Biochemist: The starting design is a 63-residue minibinder: GVQTFDFDDKSGSKFDRFFKAIDTFTANFKEFVEGPEPPSDELRDMLFRIADYFDDFGDDLFV

Its target is a GST N-terminal domain-containing protein from Suillineae, possibly just one domain: MQPIILYDIPSKAPNNIWAPNPAKTRPVAQFCLEYKGLPYTIVWVEFKDIPITMKCKVGASTTEGGRYTLPVIKDPNTGLVIADSLAIAEYLDKTYPEKPIIPRGANVLMGLFEPAYCSVAYGKAVKLILTKTLEVMNDSSREYFIQTRLELLGKTRWEDVSEENVQQQWEDFKKGLDEIDKWYQKSGGKWIMGDTFSFADMVVACRTIWWNTIFDEEQLRELHSWNDGRWGRVLADVNAECGTNL

The predicted pose of the binder on its target:
């Protein structure tokens, strides 16, 4: 079969590791492809170039918000272009049905899991996370990121984003992860669905990659001491399940 | 019960509305996980409407 093309955003981080989309996560698409053993290549698209590239060069659809986002896959074996990490997972399960990513009967939960993680884990820490994310973005996209985020937040100075209540947001982030930890404790197994690996665990792993990429050494020491080391363990377990080292 | 969100309310900043959406989603998601199975159609529909609202703002906030 011809390799599937995965379009994603590069960064300053080693191997362009990057997971900055709260509703959609690039490593989730990569985890899905690896988990199913599908051949793929990655094409890097700078954050500032996403609208033009996806619309004009790739022919991707916009997502639910009416914007062009990544990840996007192009499957030369079917001729289809699919945007949105959950839509990609659903497409892969339908087209390549071995090793399901979305367990039977779990479609509603899987559709809600990314928003739930965003809301609970880091929704109250968004300014801190935007600030840290900017630091790993390639210089060519920096001004675009700042200007678009300032407009969205109704701010005129980046300092009003980057310096606001940083310590409180860190504490709220910890409390949010404490709640996700309770979900794992309630499942009674190593996965959100107990004994069954799913898209939800890929999301948690992808978000942990994001934290590993953007936070400094002291912050990461704290984060990986939280919740009895769960976040590092989930990432390691997902990597083992998918045959990856992300 | 189901917590509702005013999708047409333009009062406050976009960030203030995003925080209200987060709080409403979180309360409803807790009911979704902890409440009776299957969850009501009303609860499920509200969760997805707020999730769509997040796609409108969340993609722009984070990428």
């Amino acid at each position: 079969m011809q390799p599937i093309i995965l379009y994603d955003i590069p960064s300053k981080a080693p191997n362009n590791i990057w997971a900055p989309n709260p509703a959609k996560t690039r490593p989730v698409a990569q985890f899905c492809l690896e988990y199913k053993g599908l051949p793929y290549t990655i094409v890097w698209v700078e954050f500032k170039d996403i609208p033009i590239t996806m619309k004009c060069k790739v022919g991707a659809s916009t997502t639910e918000g009416g914007r062009y986002t990544l990840p996007v896959i192009k499957d030369p074996n079917t001729g289809l272009v699919i945007a949105d990490s959950l839509a990609i997972a659903e497409y892969l399960d339908k087209t390549y049905p071995e090793k399901p990513i979305i367990p039977r009967g779990a479609n509603v939960l899987m559709g809600l899991f990314e928003p739930a993680y965003c809301s609970v884990a880091y929704g109250k820490a968004v300014k801190l996370i935007l600030t840290k994310t900017l630091e790993v973005m390639n210089d060519s996209s920096r001004e675009y990121f700042i200007q678009t985020r300032l407009e969205l937040l109704g701010k005129t100075r980046w300092e009003d984003v980057s310096e606001e209540n940083v310590q409180q947001q860190w504490e709220d982030f910890k409390k949010g992860l404490d709640e996700i930890d309770k979900w794992y404790q309630k499942s009674g197994g190593k996965w959100i669905m107990g004994d069954t690996f799913s898209f939800a665990d890929m999301v948690v792993a992808c978000r942990t990659i994001w934290w590993n990429t953007i936070f400094d050494e002291e912050q990461l020491r704290e984060l990986h001491s939280w919740n009895d080391g769960r976040w590092g363990r989930v990432l390691a377990d997902v990597n083992a399940e998918c045959g990856t080292n992300l | 019960g189901v917590q509702t969100f005013d999708f047409d309310d333009k009062s406050g900043s976009k960030f203030d509305r995003f925080f209200k959406a987060i709080d409403t989603f979180t309360a409803n998601f807790k009911e979704f996980v902890e409440g009776p199975e299957p969850p009501s159609d009303e609860l499920r529909d509200m969760l997805f409407r707020i999730a769509d609202y997040f796609d409108d703002f969340g993609d722009d906030l984070f990428v």

How does the binder sit?

Structural biologist: All structures and binding outcomes here are computed, not measured. Two binder helices meet the target. Helix 1 lays hydrophobic side chains along the target from Val108 to Lys127. Helix 2 shares that surface, then reaches target Lys24 and Arg67 with aspartates. Each mutant is built on and compared with the incumbent, the best design so far.

Biochemist: What does the binder mutation Val63Phe do?

Structural biologist: It is predicted to be neutral, so the start stays. The terminal valine grazes target Asn21 and Phe47, while phenylalanine rests against Asn21, Thr133 and Phe145, for no apparent gain.

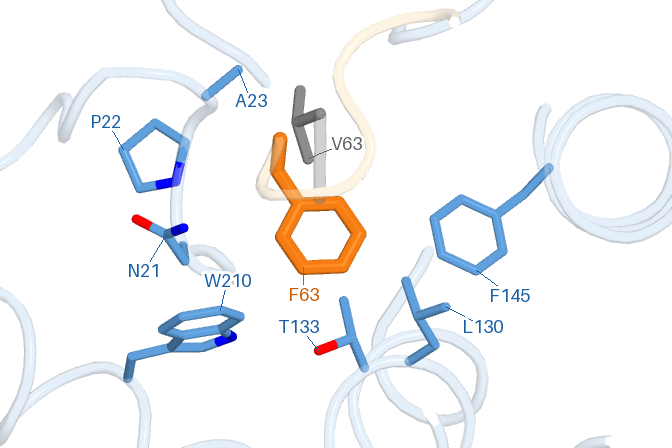
Val63Phe near target Asn21, Thr133 and Phe145, with the old side chain gray, the new one orange and target residues blue. The close-ups each come from a single predicted structure, whose polar contacts are dashed; the description keeps to bonds found in a majority of the models.

Biochemist: And Phe32Trp with Asp55Ser?

Structural biologist: The pair is predicted to be deleterious. In helix 1, Phe32 covers target Val108 and Leu112; in helix 2, Asp55 pairs with target Lys24 but lies near the like-charged Glu64. The mutant cannot be placed reliably, and neither mutation can be blamed alone.

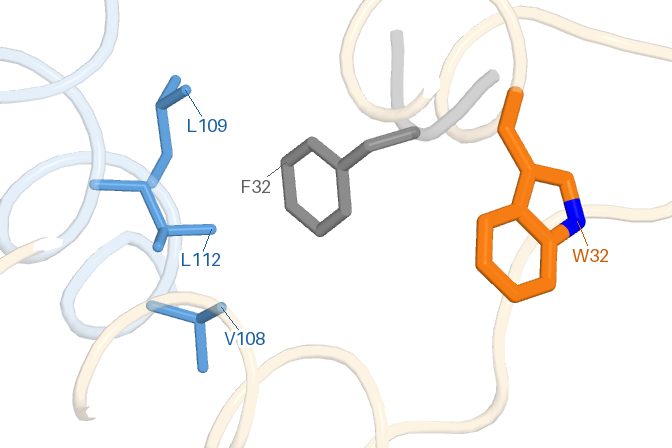
Phe32Trp, laid onto the incumbent's pose, beside target Val108, Leu109 and Leu112.

Biochemist: What about Asp60Tyr in helix 2?

Structural biologist: The prediction is neutral, and aspartate stays. Tyrosine trades the salt bridge to target Arg67 for packing against it, keeping the Leu152 contact and backbone hydrogen bond to Arg149. Packing may offset the lost charge pair, although binder Phe54 also leaves target Pro115.

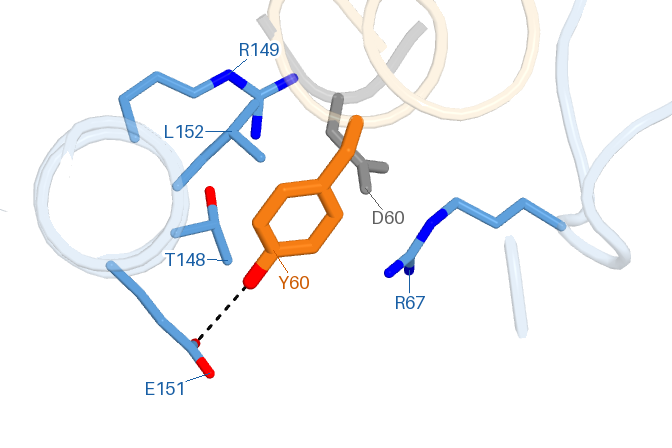
Asp60Tyr among target Arg67, Arg149 and Leu152.

Biochemist: How does Ile22Leu fare?

Structural biologist: It is predicted to be deleterious. This helix 1 isoleucine fits against target Ser119, Gly123 and Lys124, whereas leucine yields no dependable pose. The two are the same size, so shape probably matters here.

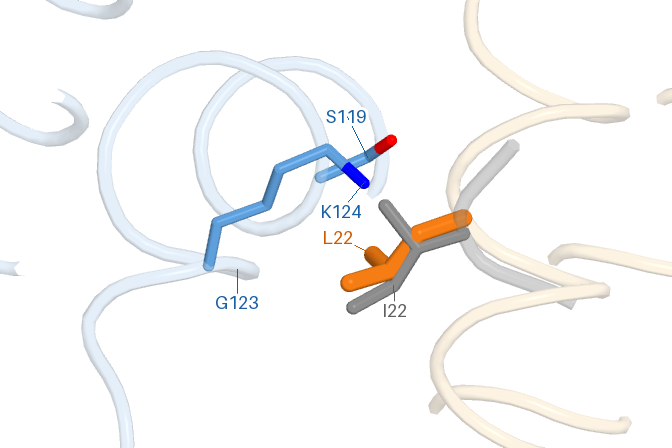
Ile22Leu beside target Ser119, Gly123 and Lys124.

Biochemist: And Phe48Arg plus Ala51Met, in helix 2?

Structural biologist: Together they are predicted to be deleterious. Phe48 lies over target Val108, Gly111 and Leu112, and Ala51 against Pro115; the mutant's placement is uncertain. Charge on a nonpolar patch, crowding at the proline, or both could be responsible.

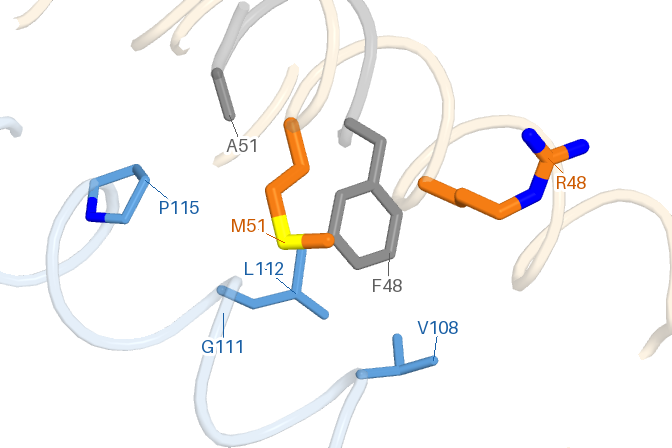
Phe48Arg and Ala51Met with target Val108, Gly111, Leu112 and Pro115.

Biochemist: What happens with Gly58Leu and Val63Asn?

Structural biologist: This mutant is predicted to be strongly beneficial and becomes the incumbent. Gly58 in helix 2 has no steady contact, but leucine reaches target Cys118. Asn63 settles against target Thr69, where valine only brushes Asn21 and Phe47, and binder Leu61 gains target Val126. Leucine may fill a gap and steady the helix, but the credit belongs to the pair.

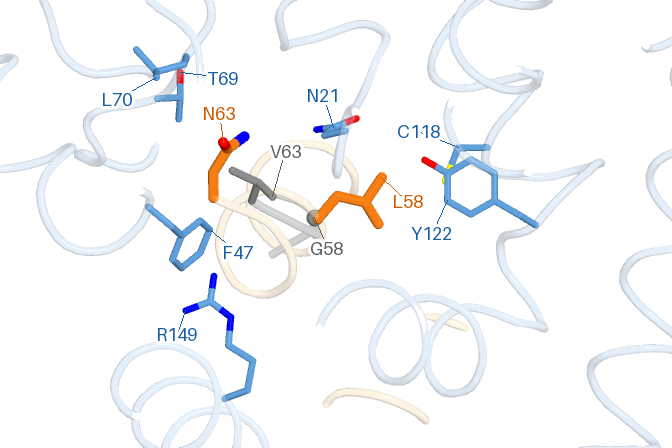
Gly58Leu and Val63Asn with target Asn21, Thr69, Cys118 and Tyr122.

Biochemist: What about Phe29Asp with Asp55Ala?

Structural biologist: That is predicted to be strongly deleterious, with no trustworthy pose. In the incumbent, helix 1's Phe29 touches target Leu109, Leu112, Ala116 and Trp183, while Asp55 now lacks a steady partner. A carboxylate in that hydrophobic patch is the likelier problem, though the mutations are not separated.

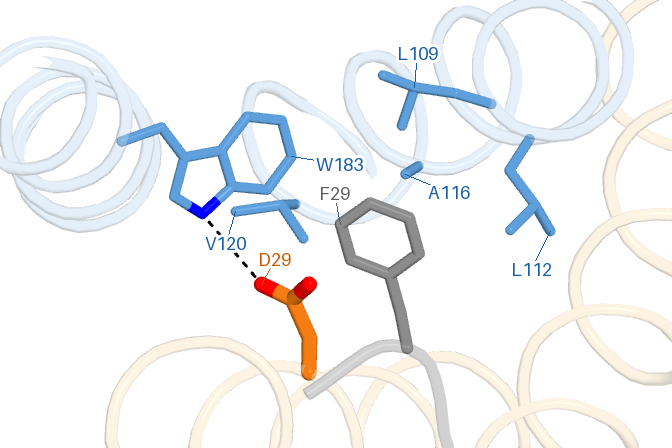
Phe29Asp among target Leu109, Leu112, Ala116 and Trp183.

Biochemist: And Phe48Met alone?

Structural biologist: It too is predicted to be strongly deleterious. Methionine's contacts cannot be assigned with confidence. It is still hydrophobic, which suggests that target Val108, Gly111 and Leu112 prefer a broad, rigid ring to a flexible chain.

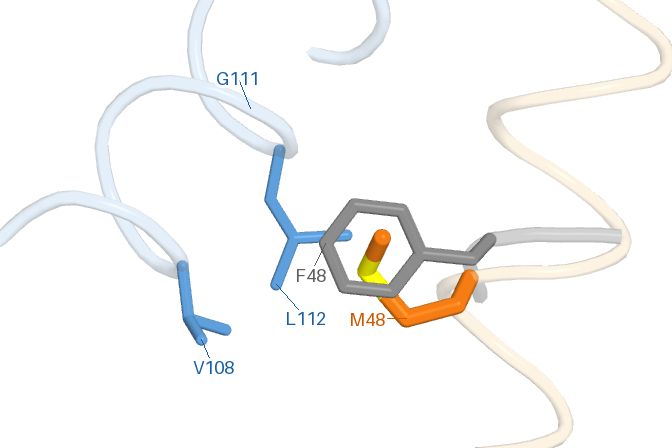
Phe48Met beside target Val108, Gly111 and Leu112.

Biochemist: What does Asp55Gln do?

Structural biologist: It is predicted to be beneficial and is carried forward. Unlike the unpartnered aspartate, glutamine leans on target Pro115, and binder Asp59 gains packing on target Arg67. Removing a charge near target Glu64 may also help. The gain comes despite binder Phe25 leaving target Leu112 and the loss of two hydrogen bonds involving backbone, binder Ile22 to target Ser119 and binder Asp56 to target Gly65.

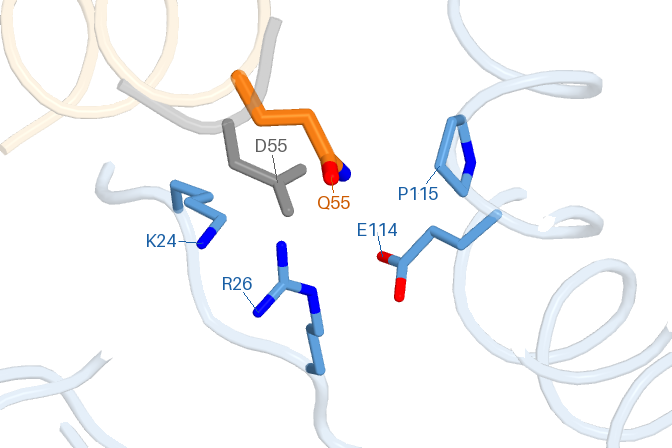
Asp55Gln near target Lys24, Glu114 and Pro115.

Biochemist: How about Phe15Leu in helix 1?

Structural biologist: Predicted to be beneficial, it joins the incumbent. Phenylalanine touches target Val126, Lys127 and Leu153; leucine keeps only Lys127. However, binder Ile22 gains target Gly123 and Lys124, and binder Phe25 recovers target Leu112. The smaller side chain may let the helix seat better.

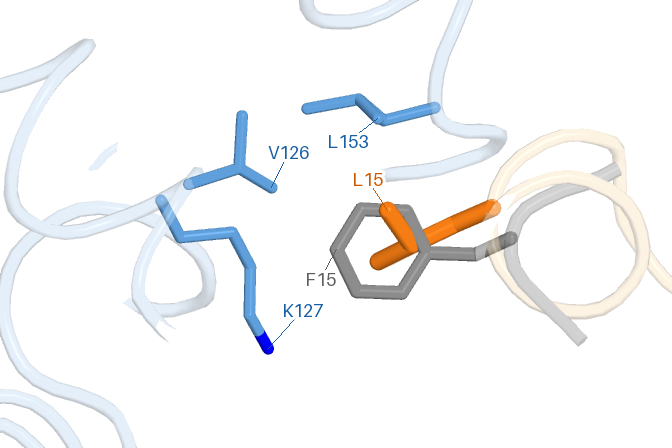
Phe15Leu with target Val126, Lys127 and Leu153.

Biochemist: And Asp23Tyr, on the same helix?

Structural biologist: The prediction is strongly deleterious. Aspartate forms a salt bridge with target Lys124, and the mutant has no reliable pose. Lost charge pairing or added bulk could explain that.

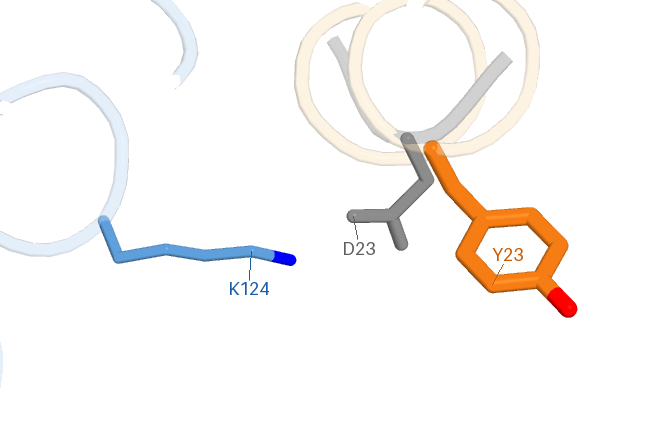
Asp23Tyr, laid onto the incumbent's pose, beside target Lys124.

Biochemist: What about Phe29Leu with Asp59Glu?

Structural biologist: The combination is predicted to be strongly deleterious. Phe29 rests on target Ala116 and Trp183, and Asp59 in helix 2 pairs with target Arg67; the new contacts are uncertain. Both mutations preserve chemical character, so shape or reach probably matters at one or both sites.

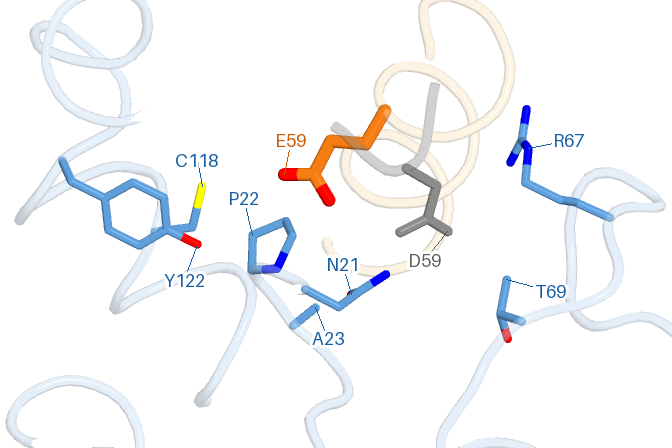
Asp59Glu, laid onto the incumbent's pose, near target Asn21, Arg67 and Thr69.

Biochemist: How does Leu58Met compare?

Structural biologist: It is predicted to be neutral, so leucine remains. Leucine contacts target Pro22 and Cys118, and methionine contacts Cys118, Tyr122 and Val126. This pocket seems to accept either hydrophobic chain.

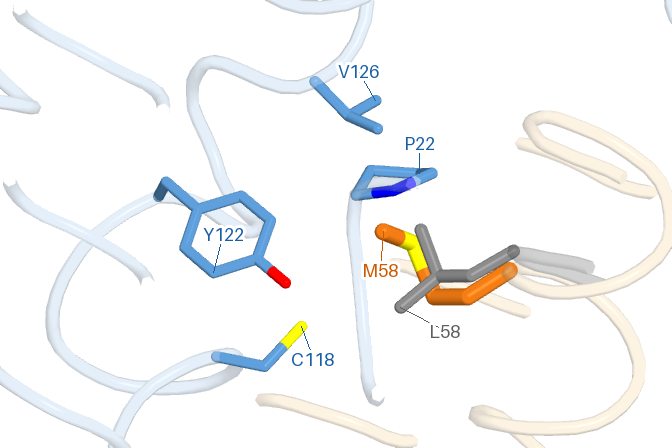
Leu58Met among target Pro22, Cys118, Tyr122 and Val126.

Biochemist: And Ile22Tyr?

Structural biologist: That mutation is predicted to be strongly deleterious. Tyrosine still meets target Ser119, Gly123 and Lys124, but binder Phe25 and Phe62 lose target Leu112 and Val126, respectively, while binder Phe54 and Asp59 gain target Ser119 and Thr69. The ring may shift the binder, again suggesting a site suited to isoleucine's shape.

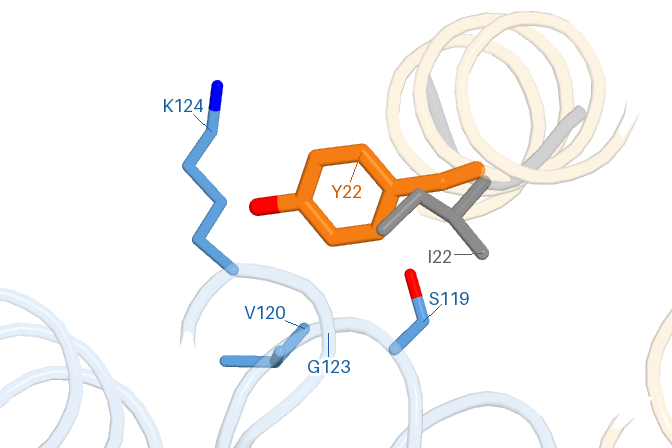
Ile22Tyr beside target Ser119, Gly123 and Lys124.

Biochemist: What does Asn63Phe do?

Structural biologist: Its predicted effect is neutral, and it is not kept. Asparagine's hydrogen bond to target Asn21 gives way to packing on Ile9, Ala23, Phe47, Ile50, Thr69 and Leu70, while the backbone bond to Arg149 persists. The contacts do not explain why so much packing brings no gain.

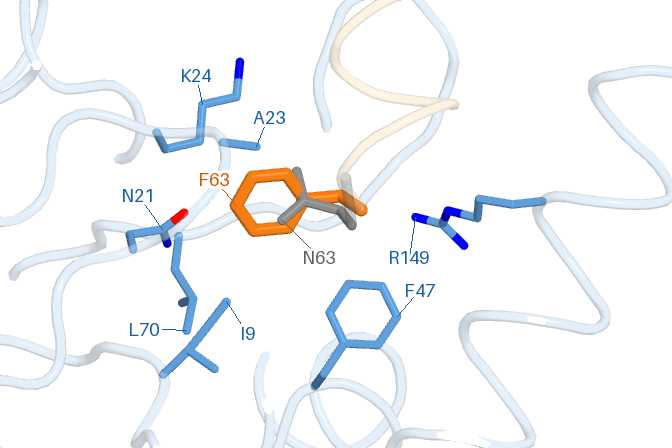
Asn63Phe near target Ile9, Asn21, Phe47 and Arg149.

Biochemist: And Asp60Tyr together with Asn63Phe?

Structural biologist: The pair is also predicted to be neutral, leaving the incumbent unchanged. Tyr60 touches target Arg67 and Leu152 without the salt bridge, and Phe63 exchanges the bond to target Asn21 for contact with Phe47. Both keep backbone bonds to target Arg149, perhaps explaining the tolerance, though binder Asp59 loses packing on target Arg67.

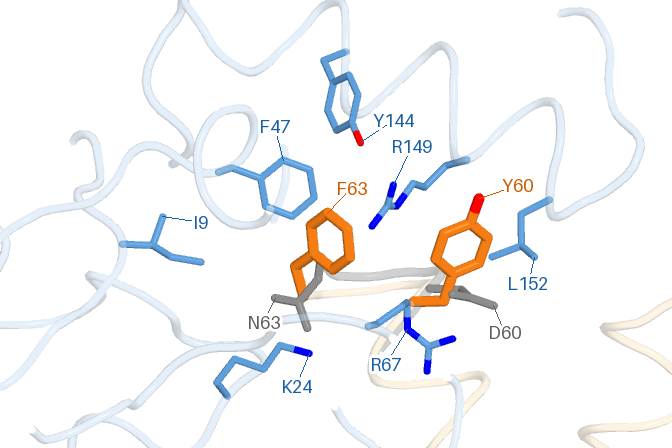
Asp60Tyr and Asn63Phe with target Phe47, Arg67, Arg149 and Leu152.

Biochemist: Which design is best overall?

Structural biologist: The one carrying Phe15Leu, Asp55Gln, Gly58Leu and Val63Asn, with a confidently modelled interface, is predicted to be far better than the start: GVQTFDFDDKSGSKLDRFFKAIDTFTANFKEFVEGPEPPSDELRDMLFRIADYFQDFLDDLFN

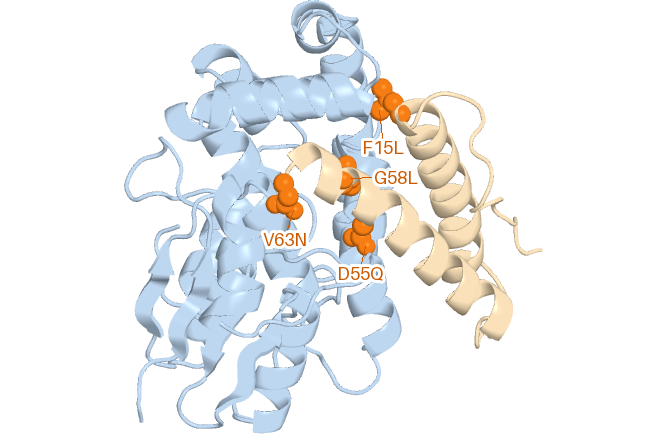
The final complex, with the target pale blue, the binder pale orange and side chains that differ from the start as orange spheres.

Biochemist: So what does this target want from a binder?

Structural biologist: The predictions favor a closely fitted hydrophobic face. That means binder Phe48 over target Val108, Gly111 and Leu112, binder Ile22 against target Ser119, Gly123 and Lys124, and probably binder Phe29 and Phe32, which are varied only in paired mutations. Binder Leu61 and Phe62 pack around target Val126 and Leu130, though neither is varied. Among the binder's charges, the predictions favor Asp23 facing target Lys124, and possibly Asp59 facing target Arg67.

Elsewhere on the binder, they favor leucine over phenylalanine at 15, glutamine over aspartate at 55, and leucine or methionine at 58. Positions 60 and 63 accept aromatic rings without benefit. They argue against reshaping Ile22, removing the ring at 48, replacing Asp23 with a bulky neutral residue and, more tentatively, putting charge into the hydrophobic face.